Interviewer: The target is a DUF4254 domain-containing protein from Nocardia.

Target sequence: MLARVTLRRTVIPDWHELLAAFCGHIGEQPGTHPVTRCAFALAQLHLVSQGHPQHAGEIDGVRAELIADIDEWVRRNVPRAAQRRGSFGTAVDRMAAAQVHASTVLRTAASASDERVHTAWHRLATLADAWNDRIHGLA

Starting minibinder: MSEEEERKRLFERLKELLEEVKDQIKEFGGDRRNGKNREEVREIIEEADEEYEEIEEKFKNGDPDALYDLQFLIEELFILLFRLI

The predicted pose of the binder on its target:
């Protein structure tokens, strides 16, 4: 019991868990971390946005609410000093957008050696490293 | 094109991309200046091959998670590739 409470109190999902949520592998199961649930939803909204630009205003509104939800969770569960790097919700949203873009490019490219594939995945990897640096400072 | 035909086409394309990213990782691991990186690369490839065998069996059994698992494996490998260099 106490070990489970301690882990929940101090643990923010790393890039690996967020990636699993972005690609739809997790995020809807009972017990999923609140930030991970938001990450799943953000990636779905970016995917829908690609196909339905006419809904951009509504989608932007729902994304803003999810970003705020992540920031509220962080505000309540993460020490204030660790929050100096700006919005955690915005960081997750950028990673979600980058993953959806990278996945789309990979799916439509002739090969993994395509420069557009390389560029898209390098950006996602950079955002993932920045995320881990951010959360590593919390541990 | 039927939903099942599209599903099979996507799986085969992802399998091709998996092999391409594995080849890029192996090419990086061919650098003999750092034996520790070479061993890490071999372990990554072995683990990826084991995961792929499980994914392929899921796909043959009609498990809807197989495509997500394969995409996730490819994405993990791409991020690891850029973290290695």
């Amino acid at each position: 019991m106490l070990a489970r409470v301690t882990l929940r109190r101090t643990v923010i999902p790393d890039w690996h868990e967020l990636l699993a949520a972005f690609c739809g592998h997790i995020g809807e199961q009972p017990g999923t971390h609140p930030v991970t649930r938001c990450a799943f939803a953000l990636a779905q909204l970016h995917l829908v946005s690609q196909g339905h630009p006419q809904h951009a205003g509504e989608i932007d509104g729902v994304r803003a609410e999810l970003i705020a939800d992540i920031d509220e969770w962080v505000r309540r569960n993460v020490p204030r000093a660790a929050q100096r790097r700006g919005s955690f919700g915005t960081a997750v949203d950028r990673m979600a957008a980058a993953q959806v873009h990278a996945s789309t490019v990979l799916r439509t490219a002739a090969s993994a050696s395509d420069e557009r594939v390389h560029t898209a995945w390098h950006r996602l990897a950079t955002l993932a490293d920045a995320w881990n640096d951010r959360i590593h400072g919390l541990a | 094109m039927s939903e099942e035909e599209e599903r099979k086409r996507l799986f085969e394309r992802l399998k091709e991309l998996l092999e391409e990213v594995k080849d890029q990782i192996k090419e990086f691991g061919g650098d003999r200046r750092n034996g520790k990186n070479r061993e890490e690369v071999r372990e990554i490839i072995e683990e990826a091959d084991e995961e792929y065998e499980e994914i392929e069996e899921k796909f043959k059994n009609g498990d809807p998670d197989a495509l997500y698992d394969l995409q996730f494996l490819i994405e993990e490998l791409f991020i690891l590739l850029f973290r290695l260099i």

Designer: All structures and binding changes here are computed predictions, not observations.

Interviewer: The first trial puts lysine in place of the binder's Glu75. What happens?

Designer: Glu75 rests against the target's Leu19 and Trp121 and hydrogen-bonds to Gln99. Predicted affinity falls relative to the starting design, our reference. No reliable pose emerges, but the site may disfavor a long, positive side chain.

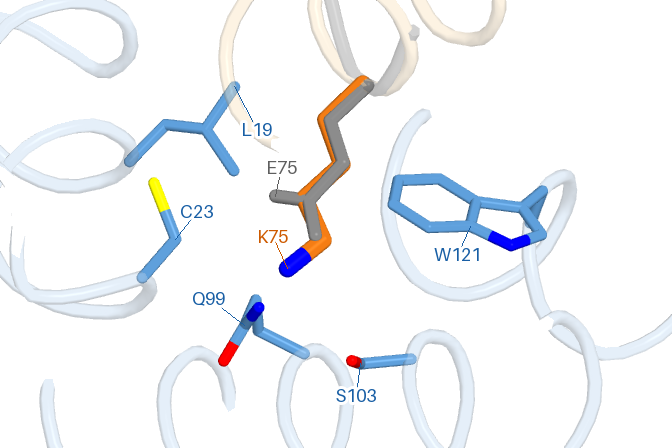
Lysine (orange) in place of Glu75 (gray), with target Leu19, Gln99 and Trp121 (blue). In every panel, a dashed line is a polar contact in that particular model; the discussion ignores those that don't recur across predictions.

Interviewer: And valine in place of Gln24, on the binder's first helix?

Designer: Gln24 only grazes target Ala112 and Ser113. The ranking holds about level, so the reference stays. The binder shifts and valine finds no steady partner, suggesting this position contributes little here.

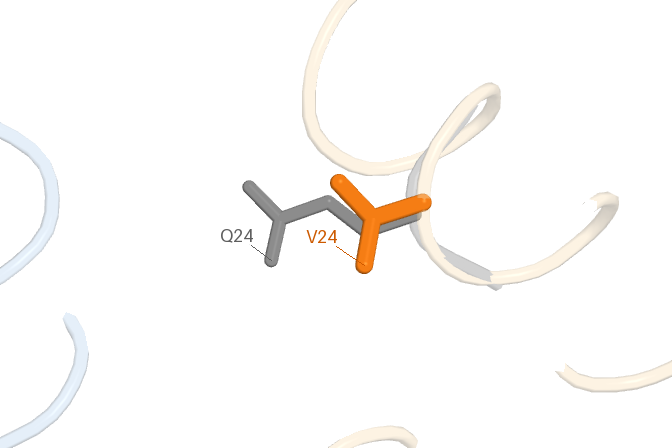
Valine in place of Gln24.

Interviewer: What about phenylalanine in place of Arg13?

Designer: Arg13 hydrogen-bonds to the target backbone at Arg107 and Ala109. The change is expected to hurt. The binder's placement becomes uncertain, perhaps because phenylalanine cannot donate those bonds.

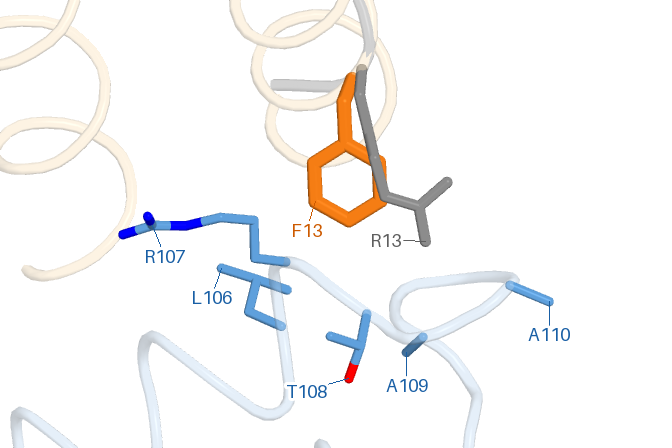
Phenylalanine in place of Arg13, near target Arg107 and Ala109.

Interviewer: How does tryptophan in place of Phe72, on the third helix, fare?

Designer: Phe72 nestles among target His16, Leu19, Ala20 and Cys23. The variant ranks far worse. It has no dependable pose, and the larger ring probably fits that patch poorly.

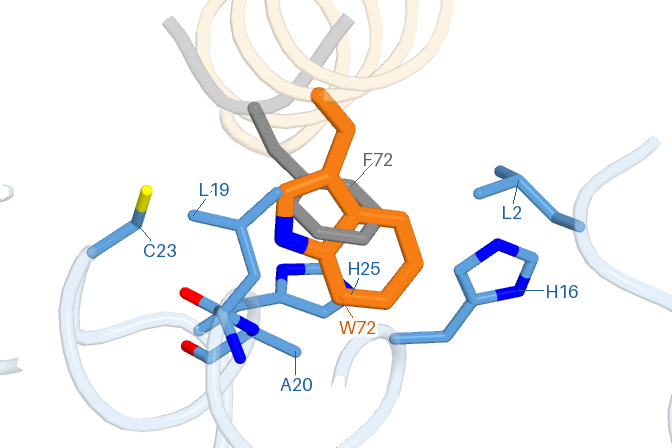
Tryptophan in place of Phe72, with target His16, Leu19, Ala20 and Cys23.

Interviewer: And valine in place of Phe78?

Designer: Phe78 covers the target's hydrophobic Leu106, Val117 and Trp121. By the model, the variant is less likely to bind. Its contacts are unresolved, but valine may be too short to span that surface.

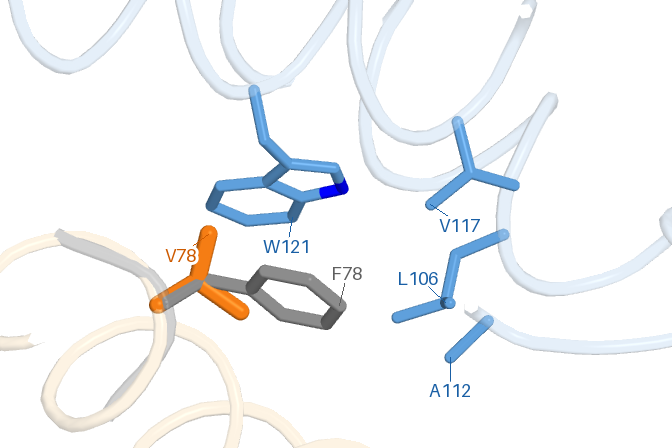
Valine in place of Phe78, with target Leu106, Val117 and Trp121.

Interviewer: What does phenylalanine in place of Leu17 do?

Designer: Leu17 leans on target Leu106. Predicted affinity is about unchanged. The ring also reaches target Ala112, Val117, His118 and Trp121, but the binder's Glu20 and Phe78 lose contacts, so gains and losses may cancel.

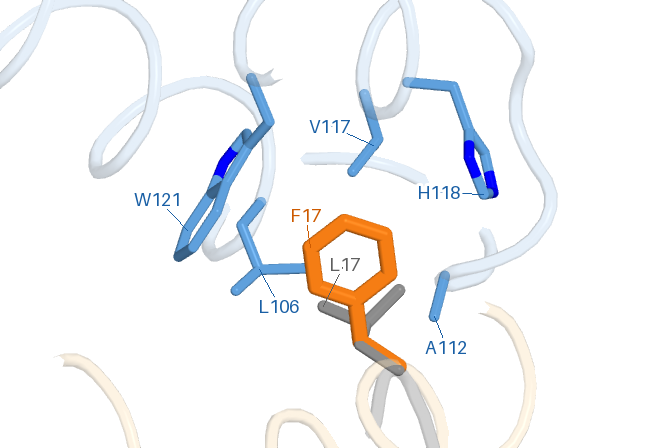
Phenylalanine in place of Leu17, with target Leu106, Val117 and Trp121.

Interviewer: And phenylalanine in place of Tyr68?

Designer: Tyr68 just brushes target Cys23 and Gly24. The two designs rank alike. Phenylalanine only skims target Cys23 and His25, so the hydroxyl seems dispensable in this pose.

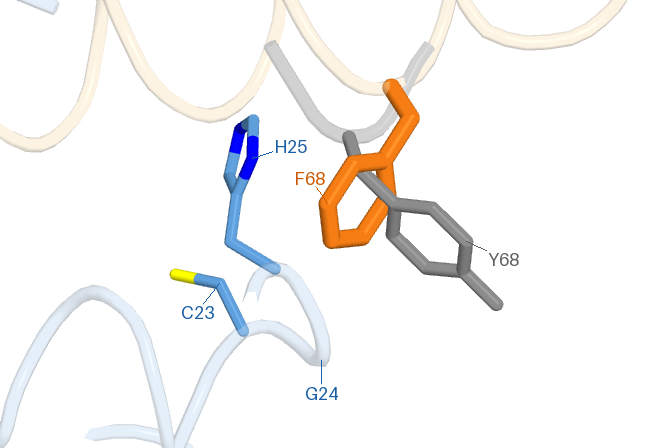
Phenylalanine in place of Tyr68, near target Cys23, Gly24 and His25.

Interviewer: What about tyrosine in place of Phe72?

Designer: That ring sits against target His16, Leu19, Ala20 and Cys23. Predicted affinity falls sharply, and no convincing pose appears. Burying a hydroxyl may be costly; together with tryptophan, this suggests little tolerance for extra bulk or polarity.

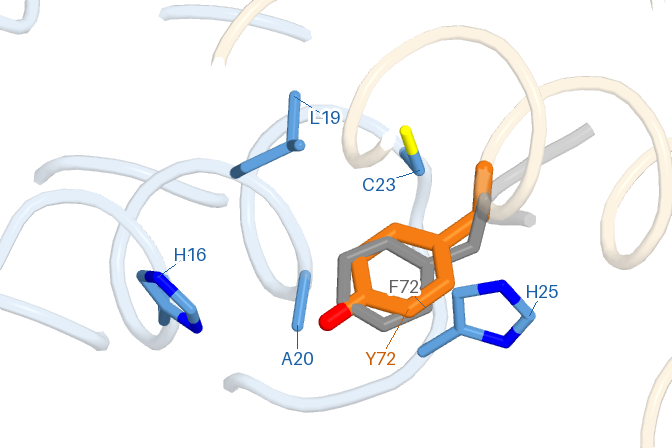
Tyrosine in place of Phe72, with target His16, Leu19, Ala20 and Cys23.

Interviewer: And asparagine in place of Arg83?

Designer: Arg83 forms a salt bridge with target Asp129. The change is expected to make little difference. Asparagine hardly reaches Asp129, but the binder shifts, bringing its Arg13 and Leu14 against target Leu106, which may compensate.

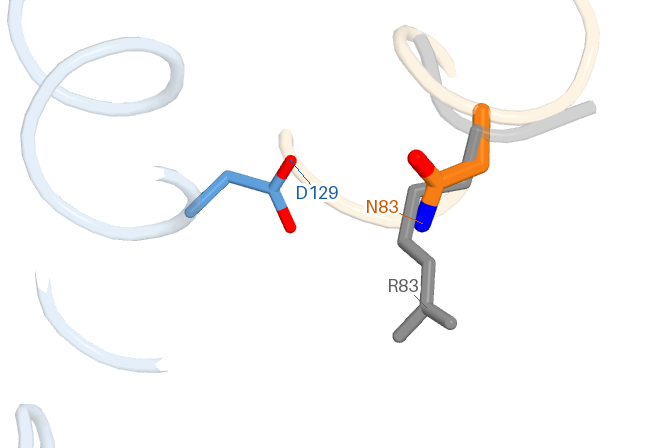
Asparagine in place of Arg83, near target Asp129.

Interviewer: How about arginine in place of Glu75?

Designer: The glutamate contacts target Leu19, Trp121 and Gln99. This variant ranks worse. In a shifted pose, arginine lies along target Trp15, Leu19, Leu124, Ala125 and Ala128. As with lysine, a long, positive side chain may suit these largely nonpolar surroundings poorly.

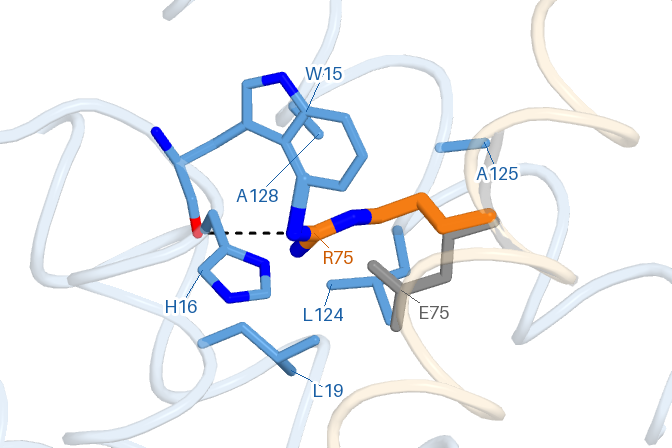
Arginine in place of Glu75, with target Trp15, Leu19 and Leu124.

Interviewer: And leucine in place of Gln24?

Designer: Gln24 sits at the fringe of target Ala112 and Ser113. Leucine is predicted to destabilize the complex, and leaves the pose uncertain. Since valine is tolerated, those faint contacts don't explain it.

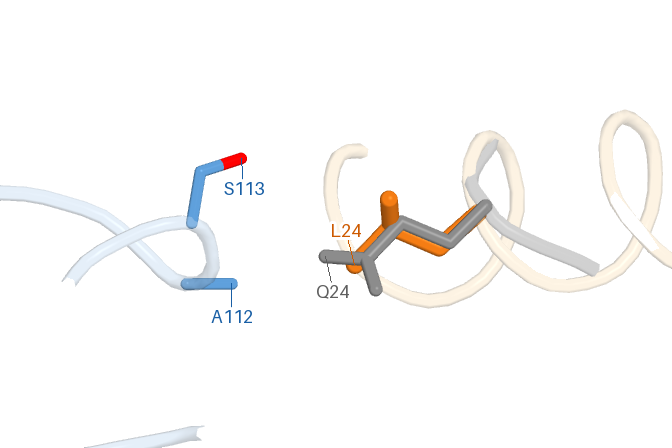
Leucine in place of Gln24, near target Ala112 and Ser113.

Interviewer: What comes of tryptophan in place of Arg13?

Designer: The arginine bonds to the backbone of target Arg107 and Ala109. Predicted affinity falls. There is no trustworthy pose, but both aromatic replacements suggest that ring bulk cannot substitute for arginine's flexible hydrogen bonding.

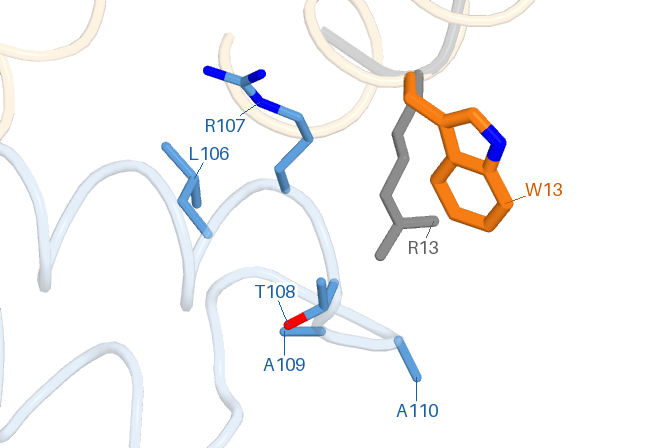
Tryptophan in place of Arg13, near target Arg107 and Ala109.

Interviewer: And glutamine in place of Ile79?

Designer: Ile79 touches target Trp15, Leu19, Trp121, Leu124 and Ala125. The ranking scarcely moves, leaving the starting design as the reference. Glutamine settles on target Ala125 and Ala128 as the binder shifts, and new contacts with target Leu106 may offset the lost packing.

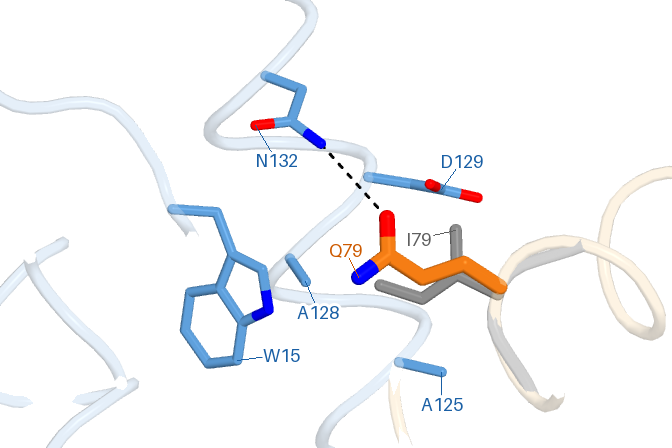
Glutamine in place of Ile79, with target Trp15, Ala125 and Ala128.

Interviewer: What about tyrosine in place of Phe82?

Designer: Phe82 lies against target His118, Trp121 and His122. Predicted affinity rises greatly, and this becomes the reference. The binder repositions, with tyrosine against target Asp129. Binder Arg13 gains backbone hydrogen bonds to target Leu106 and Ala110, while binder Glu20 and Asp69 lose bonds. The hydroxyl may favor more polar surroundings, and the benefit may come from the whole rearrangement.

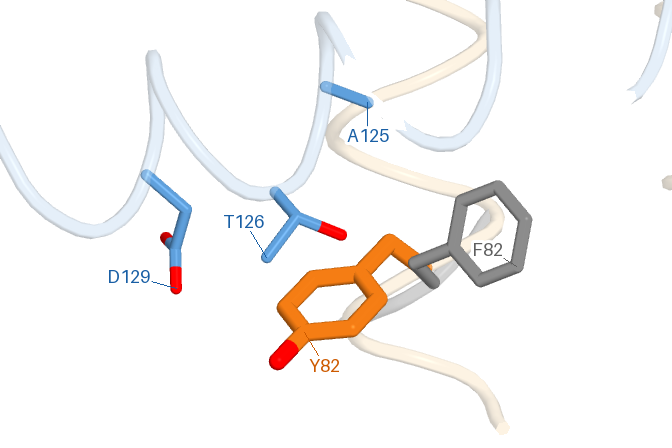
Tyrosine in place of Phe82, with target Ala125, Thr126 and Asp129.

Interviewer: With Tyr82 kept, what does serine in place of Glu75 do?

Designer: Glu75 now presses on target Leu19, Trp121 and Leu124, without its Gln99 bond. Serine ranks better and joins Tyr82 in the reference. It hydrogen-bonds to target Trp15. Unlike lysine or arginine in the earlier trials, it is small and neutral, which probably spares the cost of burying a charge.

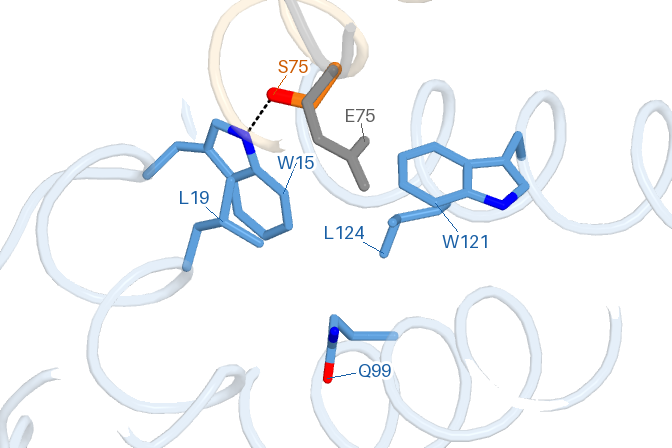
Serine in place of Glu75, with target Trp15, Leu19, Trp121 and Leu124.

Interviewer: And glutamine in place of Glu20?

Designer: Glu20 rests on target Ser113 and His118. The model makes this variant less likely to bind. Glutamine touches target Ala112 and His118 and hydrogen-bonds to Ser113, so contacts alone don't explain the loss. The negative charge may matter.

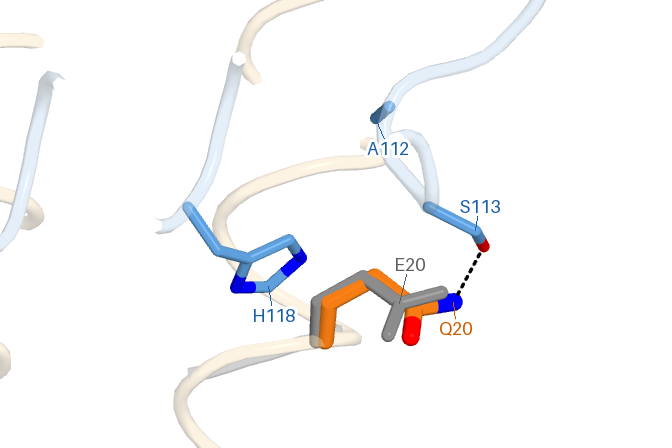
Glutamine in place of Glu20, with target Ala112, Ser113 and His118.

Interviewer: How does glutamate in place of Tyr68 fare?

Designer: In the current reference, Tyr68 lies against target His16, Leu19, Ala20 and His25, hydrogen-bonding to His16's side chain and backbone. The change is expected to hurt badly. Glutamate contacts target Cys23 and bonds to His25, while binder Asp65 and Ser75 lose hydrogen bonds. Losing these and the ring's packing probably outweighs new contacts elsewhere with target Arg4.

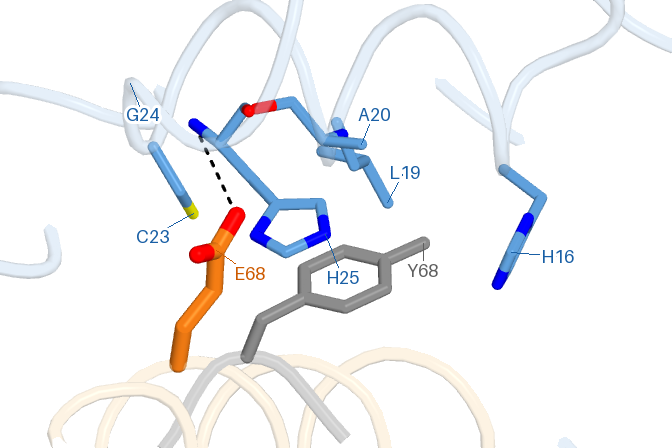
Glutamate in place of Tyr68, with target His16, Cys23 and His25.

Interviewer: And lysine in place of Tyr68?

Designer: The tyrosine has the same packing and bonds around target His16. Lysine is predicted to destabilize the complex greatly. It only grazes target Cys23, Gly24 and His25, the pose shifts, and binder Asp65 and Ser75 again lose their bonds. With either charge faring poorly, the missing tyrosine is the likely cause.

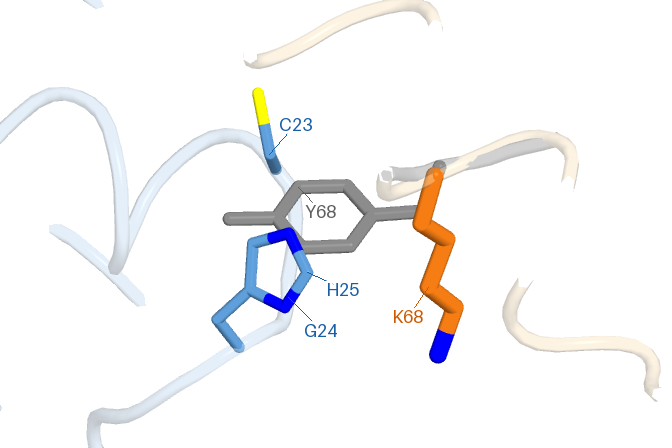
Lysine in place of Tyr68, near target Cys23, Gly24 and His25.

Interviewer: Which design comes out best overall?

Designer: The one with tyrosine in place of Phe82 and serine in place of Glu75. It ranks far better than the start, and its interface is predicted with confidence.

Final sequence: MSEEEERKRLFERLKELLEEVKDQIKEFGGDRRNGKNREEVREIIEEADEEYEEIEEKFKNGDPDALYDLQFLISELFILLYRLI

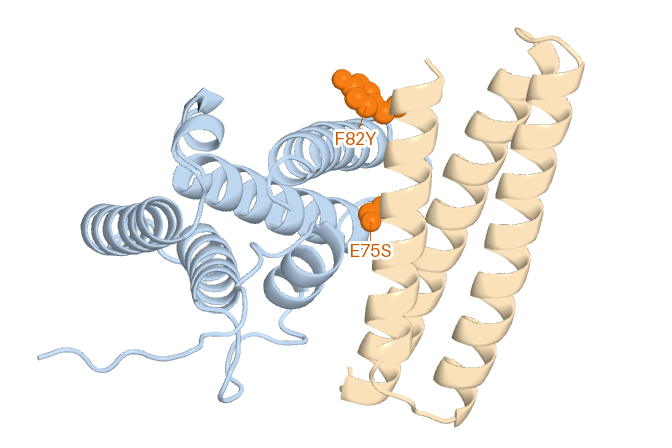
The final complex, target pale blue and binder pale orange, with binder Ser75 and Tyr82 as orange spheres.

Interviewer: So what does this target want from a binder?

Designer: The predictions favor hydrophobic packing bordered by polar contacts. On the binder's first helix, Leu14 and Leu17 cover target Leu106 and Trp121, Arg13 bonds to the target backbone, and glutamate is preferred to glutamine at position 20.

On the third helix, they favor Tyr68 bonding to target His16, Phe72 against target Leu19, and the large ring of Phe78 on target Trp121. They also favor a small, neutral serine at 75, bonding to target Trp15, and tyrosine at 82, beside target Asp129.

They argue against aromatic rings at binder position 13, charges at 68, larger or more polar rings at 72, long positive side chains at 75 and a small side chain at 78. Extra contacts alone do not ensure higher predicted affinity, and each position needs judging in its current pose: Tyr68 looks peripheral at the start, yet appears central once the binder moves.